# Substitutions in a minibinder against RimP

The target is the ribosome maturation factor RimP from Corynebacterium: MAFPTVEVLTELVTPVVAQHNMDLEGIRINKAGKKSLVAVSVDSDFRPDLDQLELVSNQISEVFDAGEAAGELSFGAGYTLEVGTPGLDQPLASARRWRRNRHRLVALEVEGKKSVERIGALNDDETAVIVVKRRGKKLVVRSVQLAENTQAVVEIEFAKPAEDELALTALEFDQALDRGEENK

The starting binder, 72 residues long, is: NEKFERIRRLAREQREEAEASGLSEEDYKLGVVGKVKTADGEEVPYAYASVNTPRGRELEAELREAIAEALQ

Modelled complex:
Amino acid sequence: MAFPTVEVLTELVTPVVAQHNMDLEGIRINKAGKKSLVAVSVDSDFRPDLDQLELVSNQISEVFDAGEAAGELSFGAGYTLEVGTPGLDQPLASARRWRRNRHRLVALEVEGKKSVERIGALNDDETAVIVVKRRGKKLVVRSVQLAENTQAVVEIEFAKPAEDELALTALEFDQALDRGEENK
Amino acid sequence: NEKFERIRRLAREQREEAEASGLSEEDYKLGVVGKVKTADGEEVPYAYASVNTPRGRELEAELREAIAEALQ
Repeated sequence: MAFPTVEVLTELVTPVVAQHNMDLEGIRINKAGKKSLVAVSVDSDFRPDLDQLELVSNQISEVFDAGEAAGELSFGAGYTLEVGTPGLDQPLASARRWRRNRHRLVALEVEGKKSVERIGALNDDETAVIVVKRRGKKLVVRSVQLAENTQAVVEIEFAKPAEDELALTALEFDQALDRGEENK
Repeated sequence: NEKFERIRRLAREQREEAEASGLSEEDYKLGVVGKVKTADGEEVPYAYASVNTPRGRELEAELREAIAEALQ
């Protein structure tokens, strides 16, 4: 019996994560020598804390232990389970990730052009997002398509966000675009 | 054993660095590394907080090396 695939583990882990009101962001299996690392990434609208992550980890361990005891799973020489939140250095790869990082600064690269912008609202079909950039005394509002050639990584902001920027990122998508056109 | 002690120490230092940074938990990666299948079947959990400061990045790199060595 081979080591479980990501697909098999995803089917087992998804209901556990959902029971804790979280989303499964992904599972990775990294083999190193005799043992493997099973890394489960989870998140929710209210960022999980270490106590919640420990509870999820314990339940996932119980599911894996039960599967092994029943002869339905085999982890070979062994594994280590990791349950954690996505790192900020990971690109925003889904509309959900953009939504959860609203009001944050993002290092954005579109077709080789780099900028730092503040994340605003998604449109209704979640195919585009508002970004706000300061240019001198003015704020520039634009929309960015959530396409595969758009790369975005959240930047840590040590200072308190500027209130005028937050006023724009708080607007709904169409309202923000209307405001940006008025400021042109 | 010494490998797991190194992992626990690095994870503790990461949490200390995250607390010292003044950043909220939304600004860094949180995680628990819990089950290590050994000959004894013992699970040895440790909690970490990977913050994107210069020291936090160094600690994260060291932690990942330590985990990889423990899996050898």

The binder's first strand pairs with the target's backbone along Leu81, Val83 and Thr85. Around this stretch, the target offers acidic Glu82, a helix bearing Leu50, Leu53 and Glu54, and outlying contacts at Lys35 and Arg104.

All structures and binding outcomes here are computed, and none has been checked by experiment. Each mutant is made from the current lead, the best design so far, which at first is the starting binder.

## Leu23Phe and Val33Lys

Binder Leu23 rests against target Ile156 and Phe158, and binder Val33 against target Glu82. What happens when they become phenylalanine and lysine?

The pair is strongly disfavored by the calculation. The mutant cannot be placed reliably on the target, so its contacts offer no explanation, and neither substitution can be singled out.

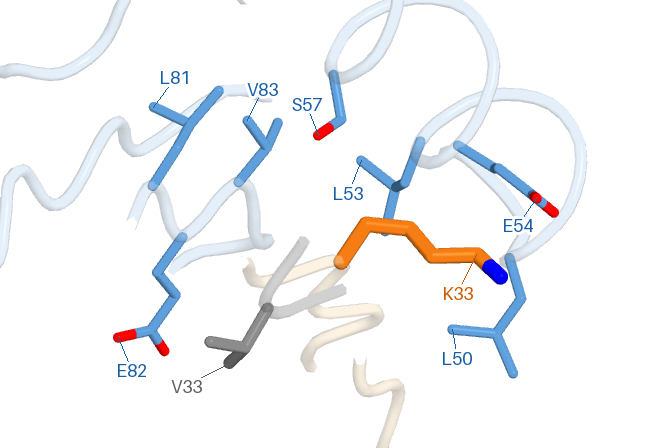
Val33Lys, overlaid on the lead's pose near target Leu53, Glu54 and Glu82, with the old side chain gray, the new one orange and target residues blue. These views use one predicted model apiece and draw its polar contacts as dashes; a bond that most other predictions lack is treated as absent in the text.

## Tyr48Glu

Tyr48, on the binder's second strand, lies against target Glu82 and hydrogen-bonds to it. How does glutamate fare here?

This mutant is expected to be a much weaker binder. It puts a negative charge beside target Glu82, so repulsion probably replaces a useful contact. Binder Leu71 also loses its backbone hydrogen bond to target Lys35.

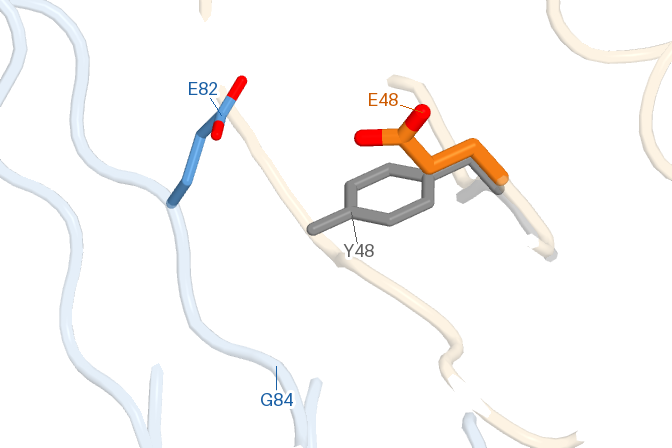
Tyr48Glu beside target Glu82 and Gly84.

## Glu25Leu

Glu25, in a binder loop, only grazes target Arg47. What does leucine do in its place?

The substitution is expected to hurt. Leucine finds no lasting partner, and although binder Lys37 gains a salt bridge to target Asp65, contacts with target Ile156 and Lys35 are lost. Leaving a hydrophobic side chain exposed may be part of the cost.

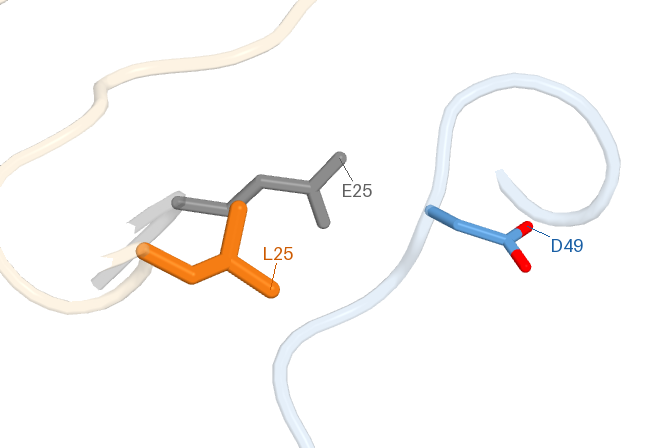
Glu25Leu with target Asp49.

## Glu43Asp

Glu43, on the binder's second strand, has no persistent contact with the target. Does shortening it to aspartate matter?

The calculation is essentially indifferent, and the lead keeps Glu43. Aspartate retains the charge and likewise stays clear of the target, which probably explains the tie.

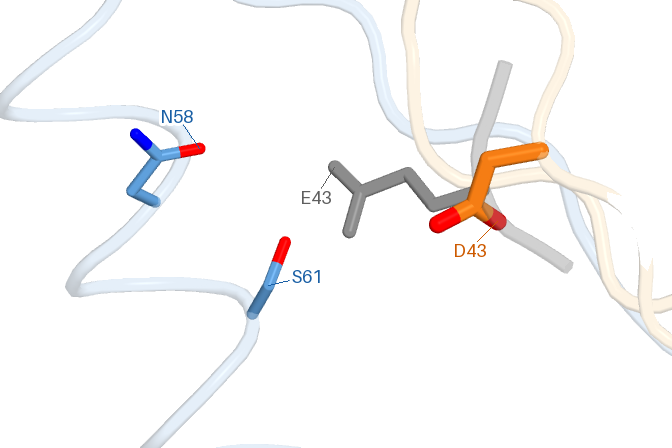
Glu43Asp with target Asn58 and Ser61.

## Leu71Val

Leu71, in the binder's second helix, touches target Lys35, Ser36 and Leu37 and shares a backbone hydrogen bond with the first of these. How does valine compare?

A weaker binder is expected. Valine touches only target Lys35, and the hydrogen bond is gone. Its shorter side chain, branched close to the backbone, probably reaches less far and suits a helix less well.

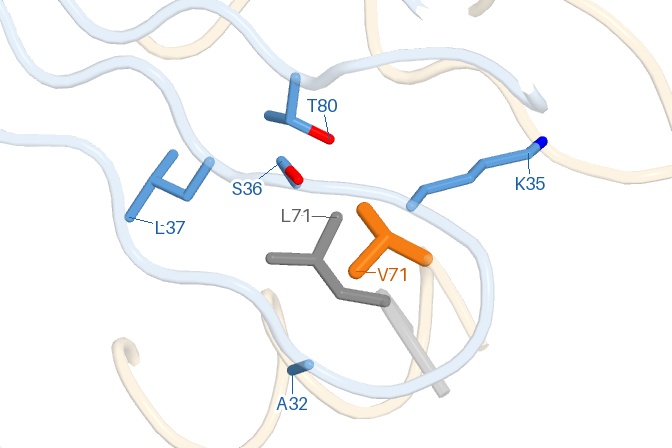
Leu71Val near target Lys35, Ser36 and Leu37.

## Gly34Tyr

Binder Gly34, on the first strand, pairs with the backbone of target Leu81. What follows from giving it a tyrosine side chain?

The calculation disfavors it. The pairing survives, and tyrosine adds both packing and a hydrogen bond with target Asn58. These contacts do not explain the setback, but they show that touching more of the target need not improve a design.

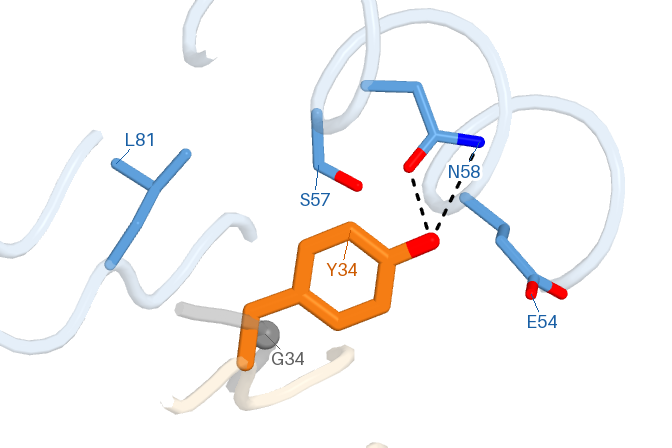
Gly34Tyr near target Asn58 and Leu81.

## Val32Asp

On the same strand, binder Val32 sits against target Leu53 and Glu54 while pairing with the backbone of target Val83. What does aspartate bring?

It is expected to weaken binding. The old contacts persist and a hydrogen bond to target Ser57 appears, but holding a carboxylate between a leucine and another acid probably costs more than that bond returns.

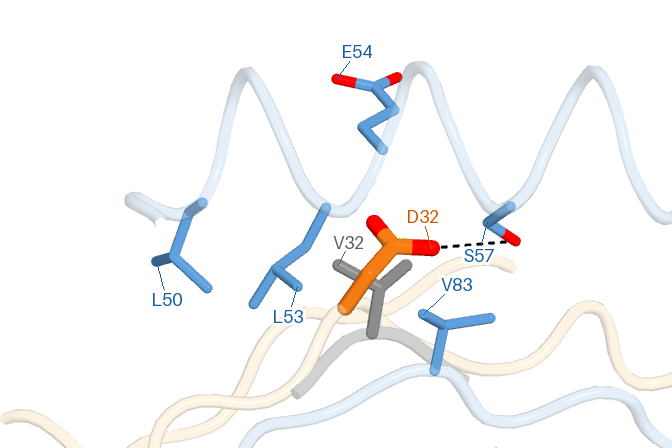
Val32Asp among target Leu53, Glu54, Ser57 and Val83.

## Gln72Leu

The binder's terminal residue, Gln72, brushes target Ala32, Gly33 and Lys34. How does the design respond to leucine?

The substitution is expected to hurt badly. Leucine makes no stable contact, and neighboring binder Leu71 loses its backbone bond to target Lys35. Glutamine may help seat the helix end, though its light contacts hardly account for so large an effect.

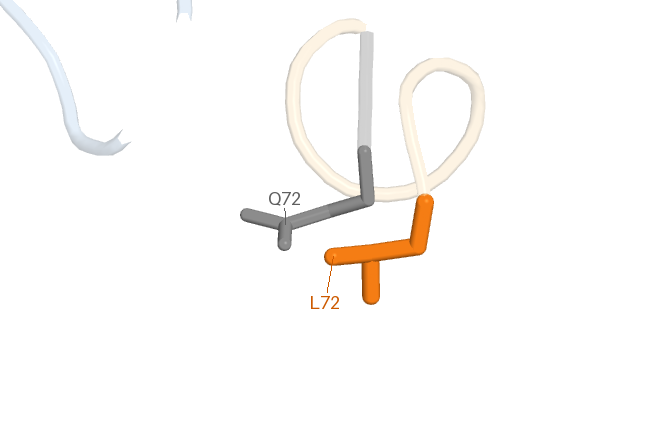
Gln72Leu, with the old binder overlaid on the new pose and no target residue near enough to draw.

## Arg64Lys

From the binder's second helix, Arg64 forms a salt bridge with target Glu82. What if lysine supplies the charge?

The mutant is disfavored by the calculation. Lysine fails to keep the bridge, and new contacts from binder Lys37 to target Asp65 and Tyr79 do not make up the difference. Arginine's longer reach and broader charged group probably matter here.

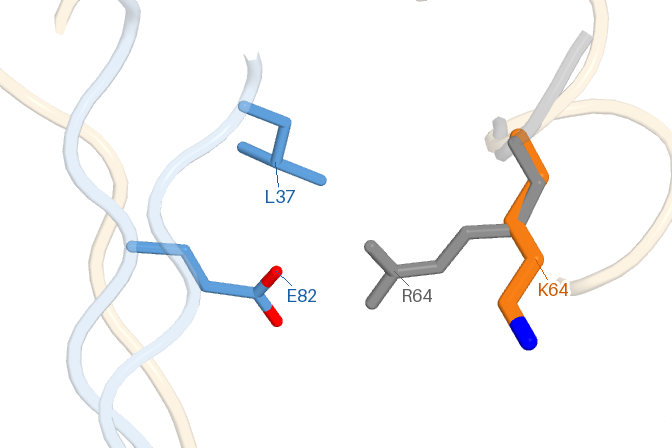
Arg64Lys with target Leu37 and Glu82.

## Glu26Tyr and Leu71Ile

Binder loop residue Glu26 skims target Arg47, Leu88 and Arg104, while binder Leu71 holds target Lys35 through Leu37. How do tyrosine and isoleucine fare together?

They are expected to give a weaker binder. Tyrosine leans on target Arg47 and bonds through its backbone to target Arg104, but isoleucine keeps only glancing contacts. The resemblance to Leu71Val suggests trouble at position 71, although this mutant cannot separate the two effects.

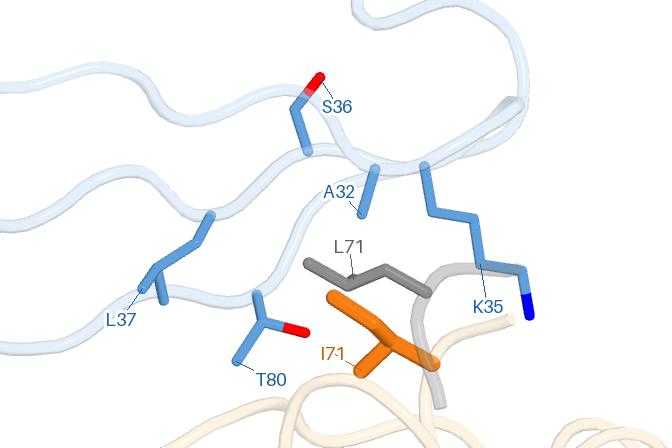
Leu71Ile near target Ala32, Lys35 and Thr80.

## Gly31Arg

Gly31, on the binder's first strand, makes faint contact with target Leu50, Leu53, Val83 and Gly84. What happens with arginine here?

The calculation favors this mutant, which becomes the current lead. Arginine lies along target Leu50 and hydrogen-bonds to the backbone of target Pro48, while its own backbone bonds to target Thr85. Binder Lys29 also gains bonds to target Leu88 and Asp89. The long side chain probably fills space that glycine leaves open.

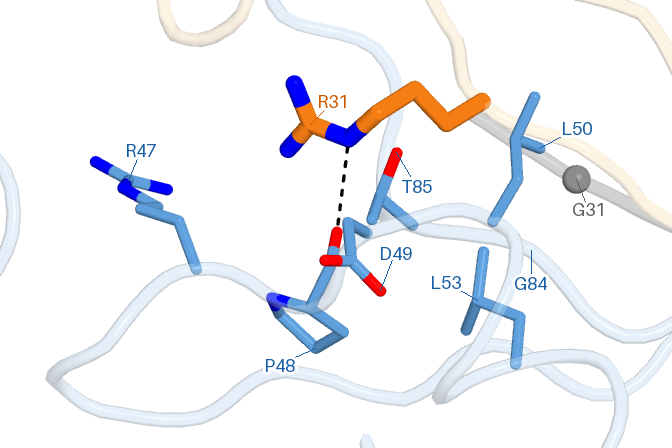
Gly31Arg among target Pro48, Leu50 and Thr85.

## Ile67Glu

Ile67, in the binder's second helix, is just within reach of target Glu82. What is the effect of glutamate?

On this lead, a far weaker binder is expected. Glutamate finds no regular partner, the binder shifts, and binder Lys29 loses its bonds to target Leu88 and Asp89. The cost may lie in that rearrangement more than in any local contact.

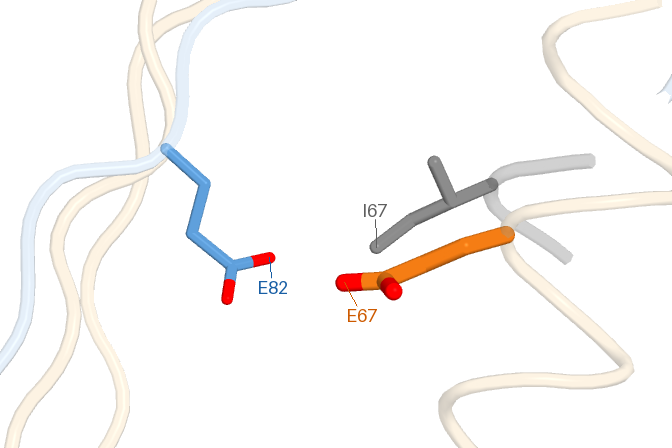
Ile67Glu with target Glu82.

## Lys29Asn

Binder Lys29, on the first strand, pairs with the backbone of target Leu88 and forms a salt bridge with target Asp89. How does asparagine compare?

It is expected to help, and the mutant takes over as the current lead. Asparagine nestles against target Gly87 and hydrogen-bonds to the backbone of target Leu88. The pose shifts, bringing binder Leu23 and Asp27 against target Ile156, though binder Arg31 loses its bonds to target Thr85. A short amide may fit this target loop better than a long charged chain.

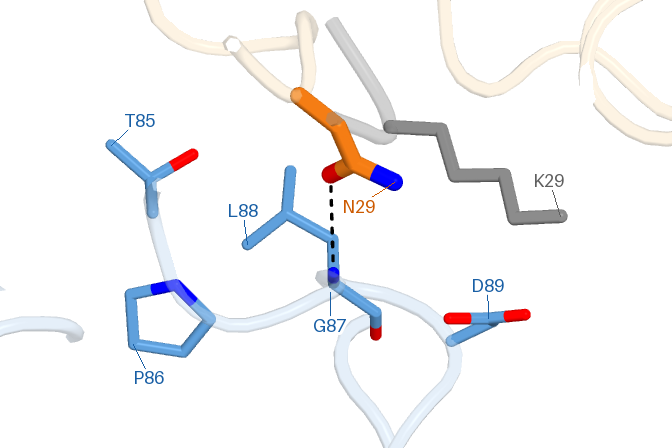
Lys29Asn beside target Gly87, Leu88 and Asp89.

## Glu26Lys

Binder Glu26 now hydrogen-bonds through its backbone to target Arg104. What does reversing its charge with lysine do?

Predicted binding is about the same, so Glu26 stays. Lysine makes the same backbone bond, which suggests that this contact depends little on the side chain.

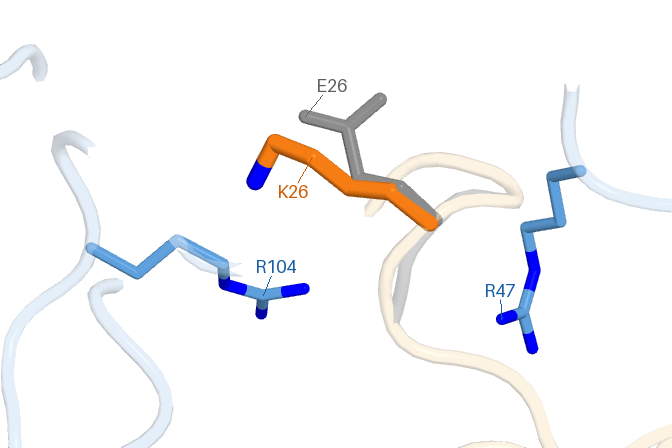
Glu26Lys with target Arg47 and Arg104.

## Gln72Asp

In the current lead, binder Gln72 touches target Gly33 and Lys34 and hydrogen-bonds to the backbone of target Lys34 and Lys35. How does aspartate fare beside these lysines?

It is disfavored by the calculation. Only the contact with target Lys34 remains. Glutamine's amide can donate hydrogen bonds, which the side chains of aspartate and leucine cannot, and that may explain both results at this position.

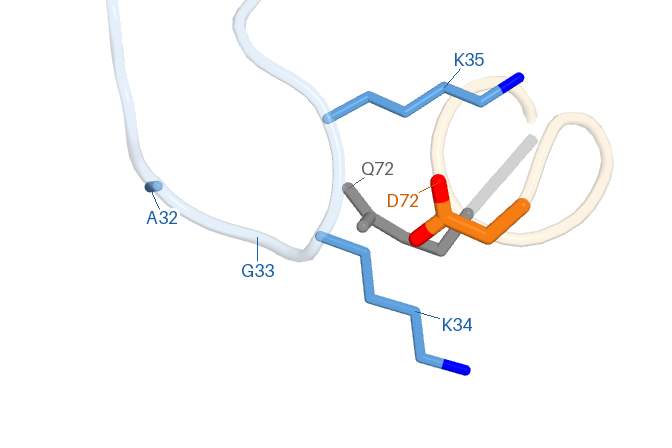
Gln72Asp near target Gly33, Lys34 and Lys35.

## Pro45Glu and Ile67Glu

Pro45, on the binder's second strand, rests on target Glu54, while binder Ile67 now has no consistent partner. What if both become glutamate?

This mutant is expected to be a stronger binder and becomes the current lead. Binder Glu67 touches target Thr80, yet the new acids sit near target Glu54 and Glu82, so local chemistry explains little. The gain may come from a shifted pose in which binder Asn29 adds bonds to target Leu88 and Asp89. Ile67Glu alone is disfavored on an earlier lead, so context may matter, and neither substitution can take the credit.

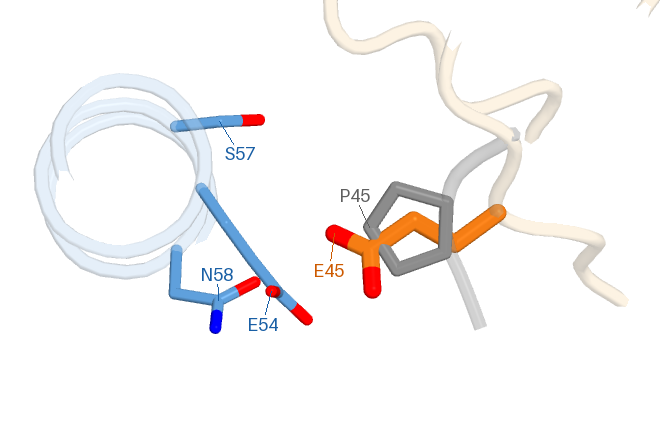
Pro45Glu near target Glu54, Ser57 and Asn58.

## Ala39Tyr and Ala47Leu

Binder loop residue Ala39 touches target Ala77 and pairs with its backbone, and Ala47, on the binder's second strand, meets target Leu50. What comes of enlarging them to tyrosine and leucine?

Together they are expected to hurt severely. Tyrosine keeps the contacts with target Ala77, but leucine loses target Leu50, and binder Asn29 gives up hydrogen bonds. Position 47 may lack room, though neither substitution is tested alone.

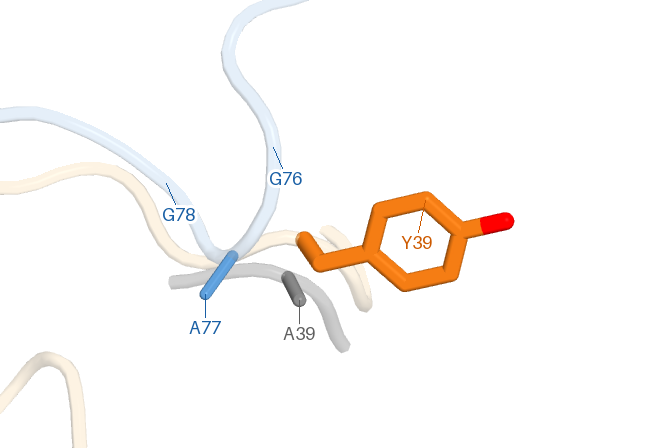
Ala39Tyr beside target Gly76, Ala77 and Gly78.

## Arg31Gly and Asn52Asp

Binder Arg31 now bonds to target Pro48 and Thr85, and binder loop residue Asn52 hydrogen-bonds to target Asp89. What results from glycine and aspartate at these positions?

The calculation strongly disfavors the pair. Both positions lose those bonds, and binder Asn29 loses bonds to target Leu88 and Asp89. Undoing Gly31Arg probably contributes, and the new aspartate may also be repelled by target Asp89.

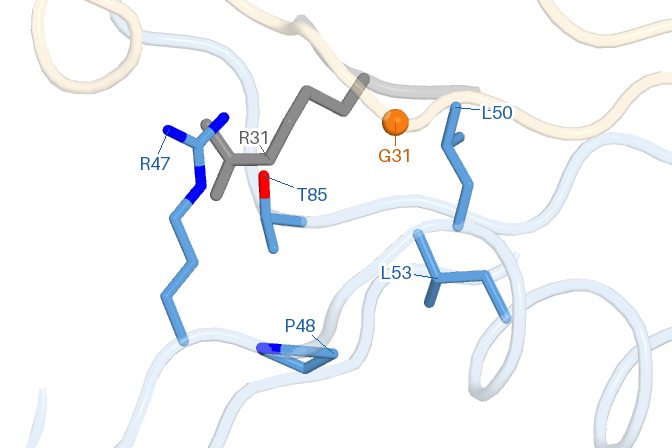
Arg31Gly among target Pro48, Leu50 and Thr85.

## The resulting design

The best design carries Lys29Asn, Gly31Arg, Pro45Glu and Ile67Glu. Its interface is confidently predicted, and it is expected to be a much stronger binder than the starting design.

Its sequence is: NEKFERIRRLAREQREEAEASGLSEEDYNLRVVGKVKTADGEEVEYAYASVNTPRGRELEAELREAEAEALQ

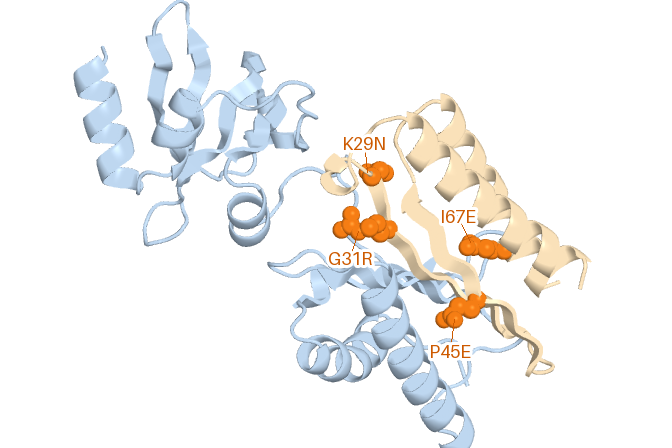
The final complex, with the target pale blue, the binder pale orange and the substituted side chains as orange spheres.

## What RimP wants from a binder

The predictions favor a binder strand that pairs with the target's backbone between Ala77 and Leu88. Its register can move: binder Val33 ends up in the place against target Leu53 and Glu54 that binder Val32 holds at the start. Along this strand, the calculation prefers asparagine at 29 and arginine at 31, both of which reach the target's backbone with their side chains.

Elsewhere on the binder, the predictions favor keeping Tyr48 and Arg64 as partners for target Glu82, and leucine at 71 and glutamine at 72 at the helix end. The glutamates at 45 and 67 are supported only as a pair, and the case for keeping Ala47 small and Asn52 neutral rests on double mutants.

The calculation argues against acids at binder positions 32, 48 and 72, leucine at 25 or 72, tyrosine at 34, and even the conservative lysine at 64 or valine at 71.